# Substitutions in a minibinder against Nesprin-2

The target was the calponin-homology (CH) domain of human Nesprin-2.

Target sequence: MSARKALLLWAQEQCATYESVNVTDFKSSWRNGMAFLAIIHALRPDLIDMKSVKHRSNKDNLREAFRIAEQELKIPRLLEPEDVDVVDPDEKSIMTYVAQFLQYSK

Starting binder sequence: SGLSEKEKEERKAEKRRQKIGKVILRLGDLAIADSNNVSLVTKLKKLMKEIKPAFGQKFDDLIDLVFEAIILLL

Modelled complex:
């Protein structure tokens, strides 16, 4: 099984209980920031209020996710909101950042 | 007039490659530290050494191979 498929399945698994989150790739699925917040919540439920995120902008969600990942999970920054909230973001950058969450989970 | 749009895009891509490389090497170090799979660890260490002097397409190819090995170890 490829690393891309394995990482995608892992991300889908973390997001399985979050009705508004549907991870199908490492590009547009991450644009609104909800998948990052869901993964953080799955790993550390105390850090995110998932009920409050429905009404926020893409960049606000992304900014919060990246801040919390750095400050609380000690995951170094790789992405800015402007790198993800675009039509065609860099897939390898998103995959690399998501892999840090997989590593954190181990 | 300064840098063309193509040149600006190439500079951004190279910066992104360097950032990705740093994260991948860190993930590789962490995966190696936690693994008892000697054969895969040996292969991963060799690939990681090759990343440092690499650039362009060779860098992208090596990153893909290293990422595969890391995910298998994690």
């Amino acid at each position: 099984m490829s690393a891309r498929k394995a990482l995608l399945l892992w991300a889908q698994e973390q997001c399985a209980t979050y009705e508004s989150v549907n991870v199908t790739d490492f590009k547009s699925s991450w644009r609104n920031g909800m998948a990052f917040l869901a993964i953080i919540h799955a790993l550390r439920p105390d850090l995110i209020d998932m009920k409050s995120v429905k009404h926020r902008s893409n960049k606000d969600n992304l900014r919060e996710a990246f801040r919390i990942a750095e400050q609380e999970l000690k995951i170094p920054r790789l992405l800015e909101p402007e790198d993800v909230d675009v039509v065609d973001p860099d897939e390898k950058s998103i995959m690399t950042y998501v892999a840090q969450f997989l590593q954190y989970s181990k | 007039s300064g840098l063309s749009e193509k040149e600006k895009e190439e500079r951004k891509a190279e910066k992104r490659r360097q950032k990705i490389g740093k994260v991948i090497l860190r993930l590789g170090d962490l995966a190696i530290a936690d693994s008892n799979n000697v054969s895969l660890v040996t292969k991963l260490k060799k690939l990681m050494k090759e990343i440092k002097p690499a650039f362009g397409q060779k860098f992208d190819d090596l990153i893909d191979l290293v990422f595969e090995a890391i995910i298998l170890l994690l």

All structures and outcomes described here were computed predictions, with no experimental check.

Candidate 1. With Ser1 to Asn, Leu27 to Met and Lys43 to Glu, predicted binding was probably weaker than that of the parent, the best design so far and here the starting sequence. On binder helix 1, Met27 kept leucine's contacts with target Ala99, Gln100 and Gln103 and added a backbone hydrogen bond to Gln103. The other two positions had no steady target contact. Elsewhere, binder Arg16 lost its salt bridge to target Asp90. The parent was retained.

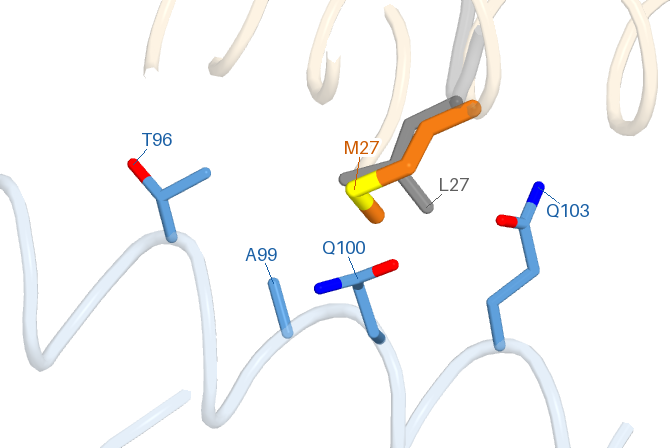
Leu27 to Met beside target Thr96, Ala99, Gln100 and Gln103, with the old side chain gray, the new one orange and target residues blue. The close-ups each come from a single predicted structure, whose polar contacts are dashed; the text goes by what most predictions agree on, which may be fewer bonds.

Candidate 2. When Arg16 to Lys, Val23 to Phe and Glu68 to Phe were made, predicted binding fell sharply. In the parent, Arg16 paired with target Asp90, Val23 sat against target Leu78, Thr96 and Gln100, and Glu68 hydrogen-bonded to the backbone of target Ala3. Phenylalanine may have been too bulky for the valine's site, but the candidate could not be placed reliably, so the cause remained open.

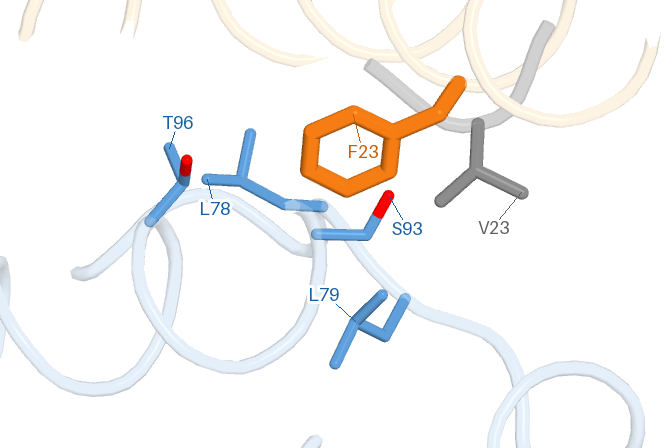
Val23 to Phe near target Leu78, Leu79, Ser93 and Thr96, with the old binder laid onto the new pose.

Candidate 3. Ile20 to Tyr made the binder far inferior to the parent in modelled binding. Ile20, on helix 1, had rested against target Lys92, Ser93 and Thr96. Tyrosine left all three for target Leu78, and binder Arg16 lost hold of target Asp90. The long aromatic side chain presumably did not fit where the compact, branched one had.

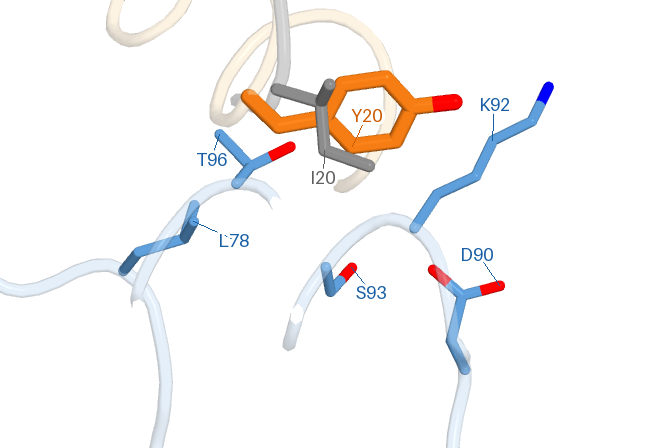
Ile20 to Tyr with target Leu78, Asp90, Lys92, Ser93 and Thr96.

Candidate 4. The Phe67 to Leu variant was assessed next, and its predicted binding was much weaker than the parent's. From binder helix 3, the phenyl ring had spanned target Ala3, Leu7, Met95 and Ala99, whereas leucine reached only Met95. Both side chains are hydrophobic, so this nonpolar patch seemed to need the ring's size and shape as well.

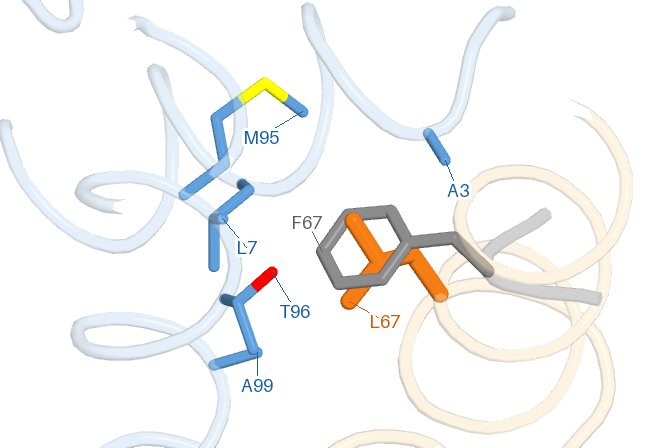
Phe67 to Leu with target Ala3, Leu7, Met95, Thr96 and Ala99.

Candidate 5. On making Arg16 to Gln, Lys19 to Val and Leu74 to Asn, computed binding dropped steeply. Binder Lys19 had only grazed target Leu78, but the terminal Leu74 had lain against target Leu102 and Gln103. Losing that hydrophobic side chain, or the charge facing target Asp90, could have mattered. The modelled complex was too uncertain to tell.

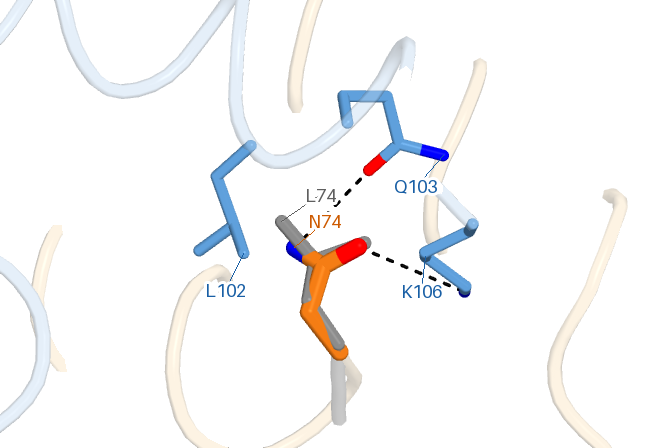
Leu74 to Asn with target Leu102, Gln103 and Lys106.

Candidate 6. Lys6 to Glu, Leu27 to Met and Ile71 to Met together left the binder far below the parent in predicted affinity. Position 6 made no lasting target contact. Met27 traded packing against target Gln103 for a backbone hydrogen bond to it, and Met71, on helix 3, extended beyond target Ala3 to Leu7 and Leu102. Meanwhile, binder Ile20 lost target Thr96 and binder Phe67 lost target Ala3. Those losses may have outweighed the gains, though no single substitution could be blamed.

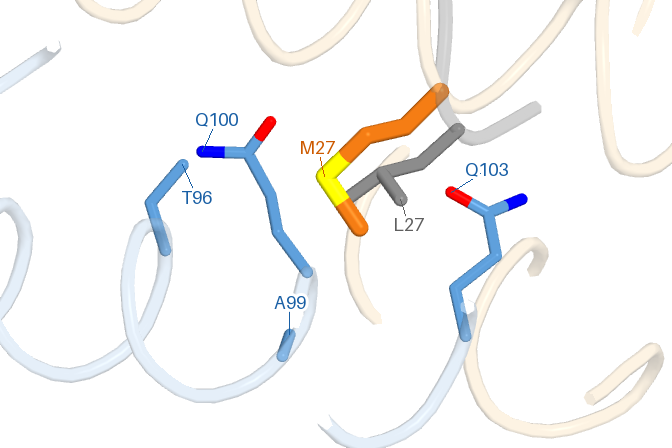
Leu27 to Met with target Thr96, Ala99, Gln100 and Gln103.

Candidate 7. For the variant carrying Arg26 to Glu, Asp64 to Gln and Ile71 to Met, modelled binding was far weaker than the parent's. Glu26 gave up arginine's contact with target Pro76, and neutral Gln64 merely brushed target Lys92, where aspartate had formed a salt bridge. Met71 again reached further, touching target Ala3, Ala6, Leu7 and Leu102, but this apparently did not compensate.

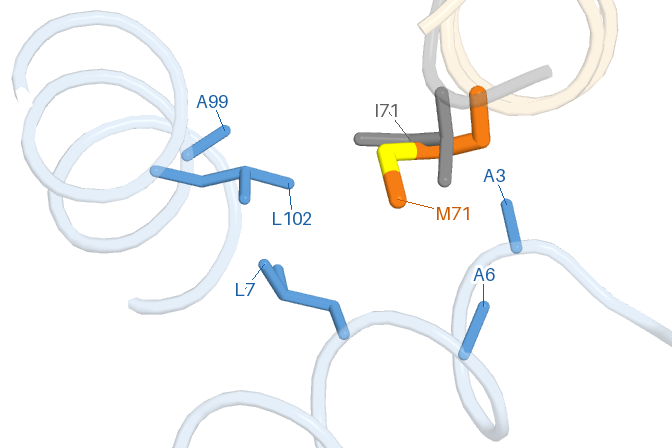
Ile71 to Met with target Ala3, Ala6, Leu7, Ala99 and Leu102.

Candidate 8. When Glu68 to Leu was made alone, predicted binding went down by a wide margin. The glutamate, on helix 3, had lain against target Ser2 and Ala3 and hydrogen-bonded to the Ala3 backbone. Leucine, whose side chain cannot make that bond, only skimmed target Met1 and Ala3. This suggested that the exposed backbone near the target's N-terminus preferred a polar partner.

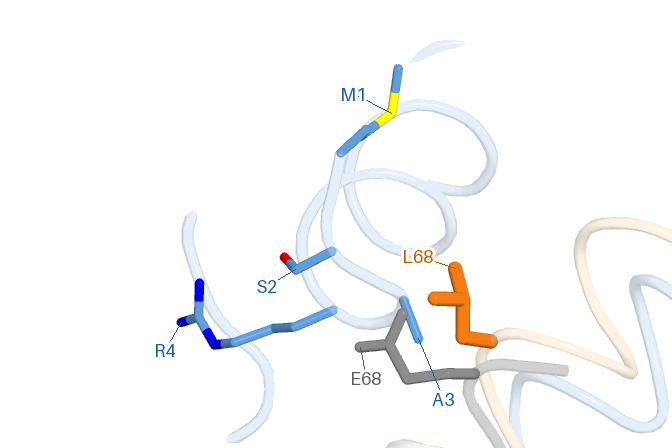
Glu68 to Leu with target Met1, Ser2, Ala3 and Arg4.

Candidate 9. Ile71 to Met with Leu74 to Ile put the binder on par with the parent in expected affinity. Ile74 preserved the contacts with target Leu102 and Gln103 and the backbone hydrogen bond to target Lys106. Met71 added target Leu7 and Leu102, while binder Phe67 lost target Ala3 and Leu7 and picked up Thr96. The packing seemed merely redistributed, and neither substitution was carried forward.

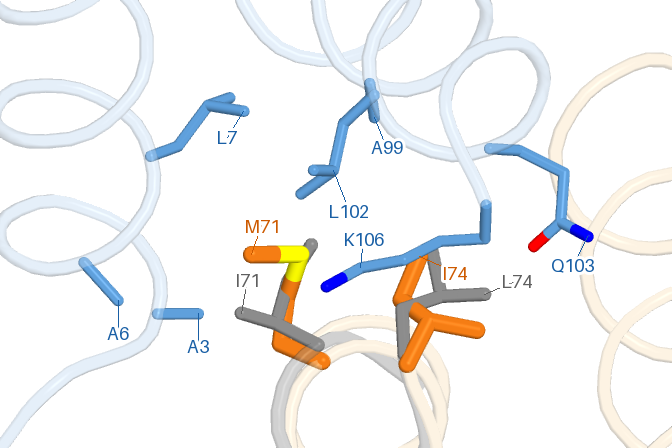
Leu74 to Ile and Ile71 to Met with target Ala3, Leu7, Leu102, Gln103 and Lys106.

Candidate 10. The variant with Leu27 to Asn and Asp64 to Tyr was predicted to bind far more weakly than the parent. Asn27 hydrogen-bonded to target Gln100 but lost leucine's packing across target Ala99, Gln100 and Gln103. Tyr64 leaned on target Lys92 without pairing with its charge. The new interactions were plausibly a poor exchange for hydrophobic cover and a salt bridge.

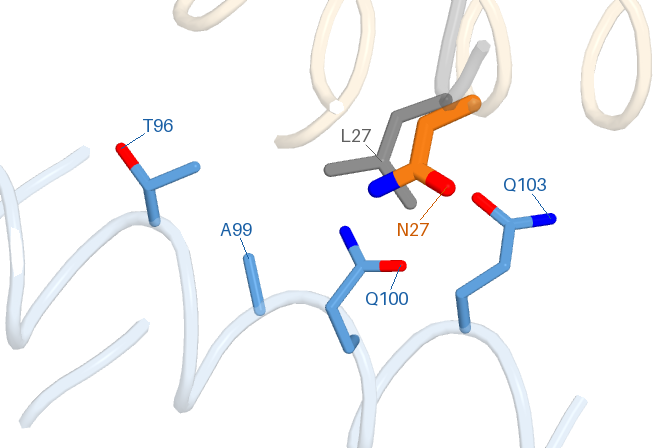
Leu27 to Asn with target Thr96, Ala99, Gln100 and Gln103.

Candidate 11. With Asp64 to Trp and Leu74 to Tyr, computed binding probably went down. Trp64 replaced the salt bridge to target Lys92 with packing against Lys92 and Met95. Tyr74 touched target Leu102 and Lys106 but lost Gln103 and the backbone hydrogen bond to Lys106. Binder Ile20 and Ile24 also lost contacts, hinting that the large rings shifted the fit. The starting design remained the parent.

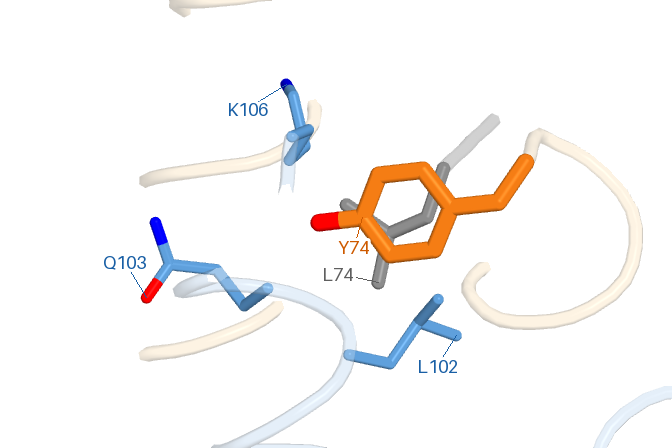
Leu74 to Tyr with target Leu102, Gln103 and Lys106.

Candidate 12. Arg16 to Met, Leu27 to Met and Leu30 to Lys, all on helix 1, made the binder superior to the parent in predicted binding. Met16 exchanged the salt bridge to target Asp90 for contact with target Leu78 and Ser93, so that charge pair appeared dispensable. Met27 kept its packing and added the backbone hydrogen bond to target Gln103, which Lys30 touched just as leucine had. Because Met27 had also appeared in candidates that fared worse, the gain could be credited only to the combination. This became the parent.

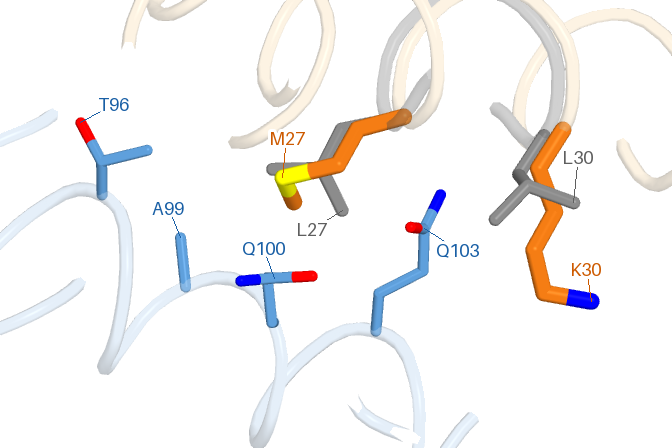
Leu27 to Met and Leu30 to Lys with target Thr96, Ala99, Gln100 and Gln103.

Candidate 13. The variant adding Ile24 to Leu and Phe55 to Glu had slightly stronger modelled binding than its parent. Leu24, on helix 1, met target Thr96 as isoleucine had, and loop position 55 had no steady target contact in either form. Binder Ile63 newly reached target Lys92, but the contacts did not clearly explain the small gain. Both substitutions were carried forward.

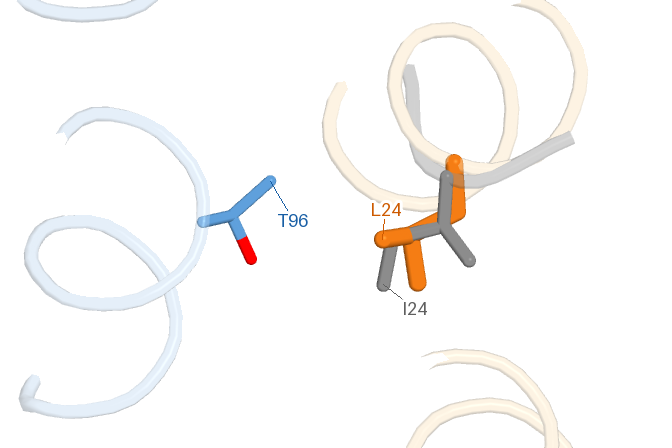
Ile24 to Leu with target Thr96.

Candidate 14. When Ile63 to Phe was made on helix 3, predicted binding went up. Both side chains lay against target Lys92, but the flat ring perhaps covered the lysine's hydrocarbon stem better. Binder Asp60 also settled against Lys92, and binder Phe67 regained target Leu7. The gain came even though binder Asp64 lost its salt bridge and binder Met16 and Leu24 eased away from target Leu78 and Thr96, respectively. This candidate became the parent.

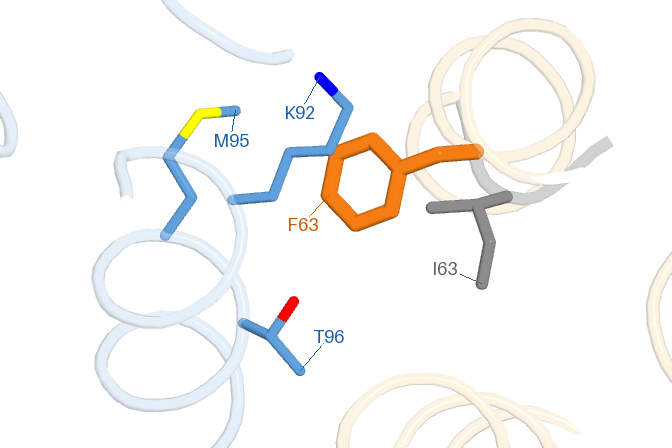
Ile63 to Phe with target Lys92, Met95 and Thr96.

Candidate 15. Leu24 to Asn with Lys30 to Tyr left the binder far inferior to the parent in computed affinity. Leu24 had been only lightly in touch with target Thr96, while Lys30 had rested on target Gln103. No dependable binding arrangement emerged, so contacts could not explain the result. Asparagine, a poor helix former, might have unsettled helix 1.

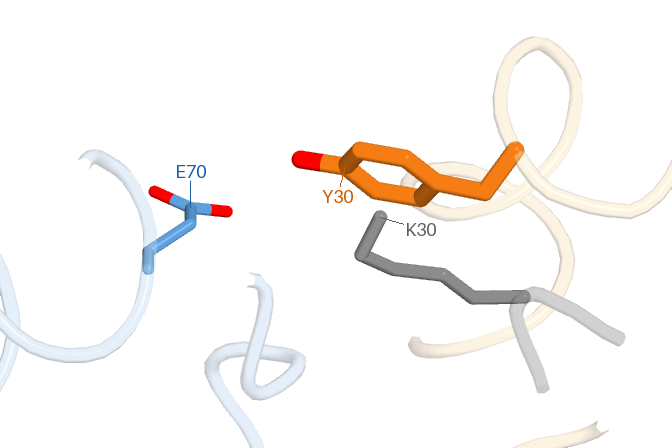
Lys30 to Tyr near target Glu70, with the old binder laid onto the new pose.

Candidate 16. For Val23 to Ile, Lys30 to Ser and Asp60 to Glu, predicted binding was weaker than the parent's. Ile23 kept target Thr96 and Gln100 but swapped Leu78 for Pro76, and the short Ser30 scarcely reached target Gln103. Glu60 added a salt bridge to target Lys92, which apparently did not offset the other changes. The parent was kept.

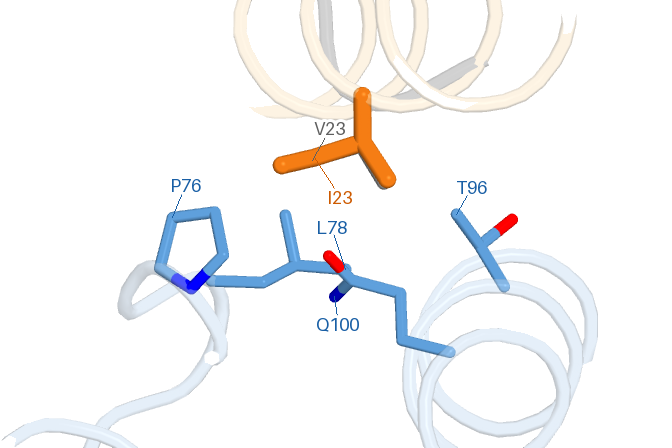
Val23 to Ile with target Pro76, Leu78, Thr96 and Gln100.

The best design overall was candidate 14, which was predicted to bind far better than the start and had a confidently modelled interface. It carried Arg16 to Met, Ile24 to Leu, Leu27 to Met, Leu30 to Lys, Phe55 to Glu and Ile63 to Phe.

Final binder sequence: SGLSEKEKEERKAEKMRQKIGKVLLRMGDKAIADSNNVSLVTKLKKLMKEIKPAEGQKFDDLFDLVFEAIILLL

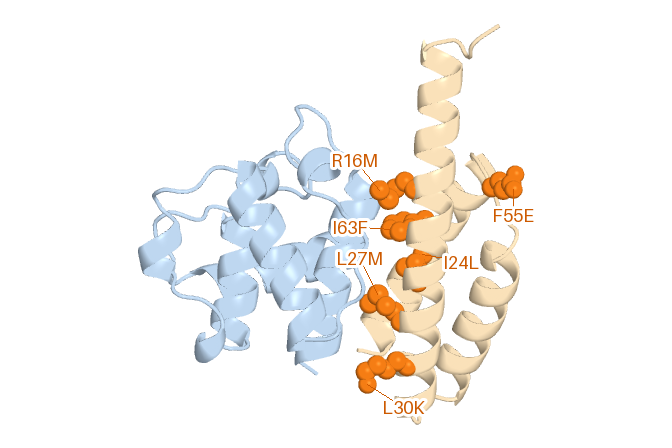
The final complex, with the target pale blue, the binder pale orange and side chains that differ from the start as orange spheres.

The predictions favored a binder that laid closely fitted, mostly nonpolar side chains along the target helix running from Lys92 to Gln103. On binder helix 1, this meant compact, branched Ile20 and Val23 around target Thr96, and methionine or leucine at 27 against target Ala99, Gln100 and Gln103. Around these sat binder Met16 on target Ser93, Arg26 on target Pro76, and a side chain at 30 long enough to reach target Gln103. Among these positions, only 20 was tested alone.

On binder helix 3, the predictions favored phenylalanine at 63 against target Lys92, phenylalanine at 67 over target Ala3, Leu7, Met95 and Ala99, and polar glutamate at 68 beside target Ala3. Aliphatic residues at binder positions 71 and 74 completed the interface. The clearest things to avoid were tyrosine at 20 and leucine at 67 or 68. Combined substitutions also cast doubt on larger residues at 23, asparagine at 24, 27 or 74, and aromatic rings at 64 or 74. Overall, good packing seemed to matter more to predicted binding than salt bridges with target Asp90 or Lys92, which the best design did without.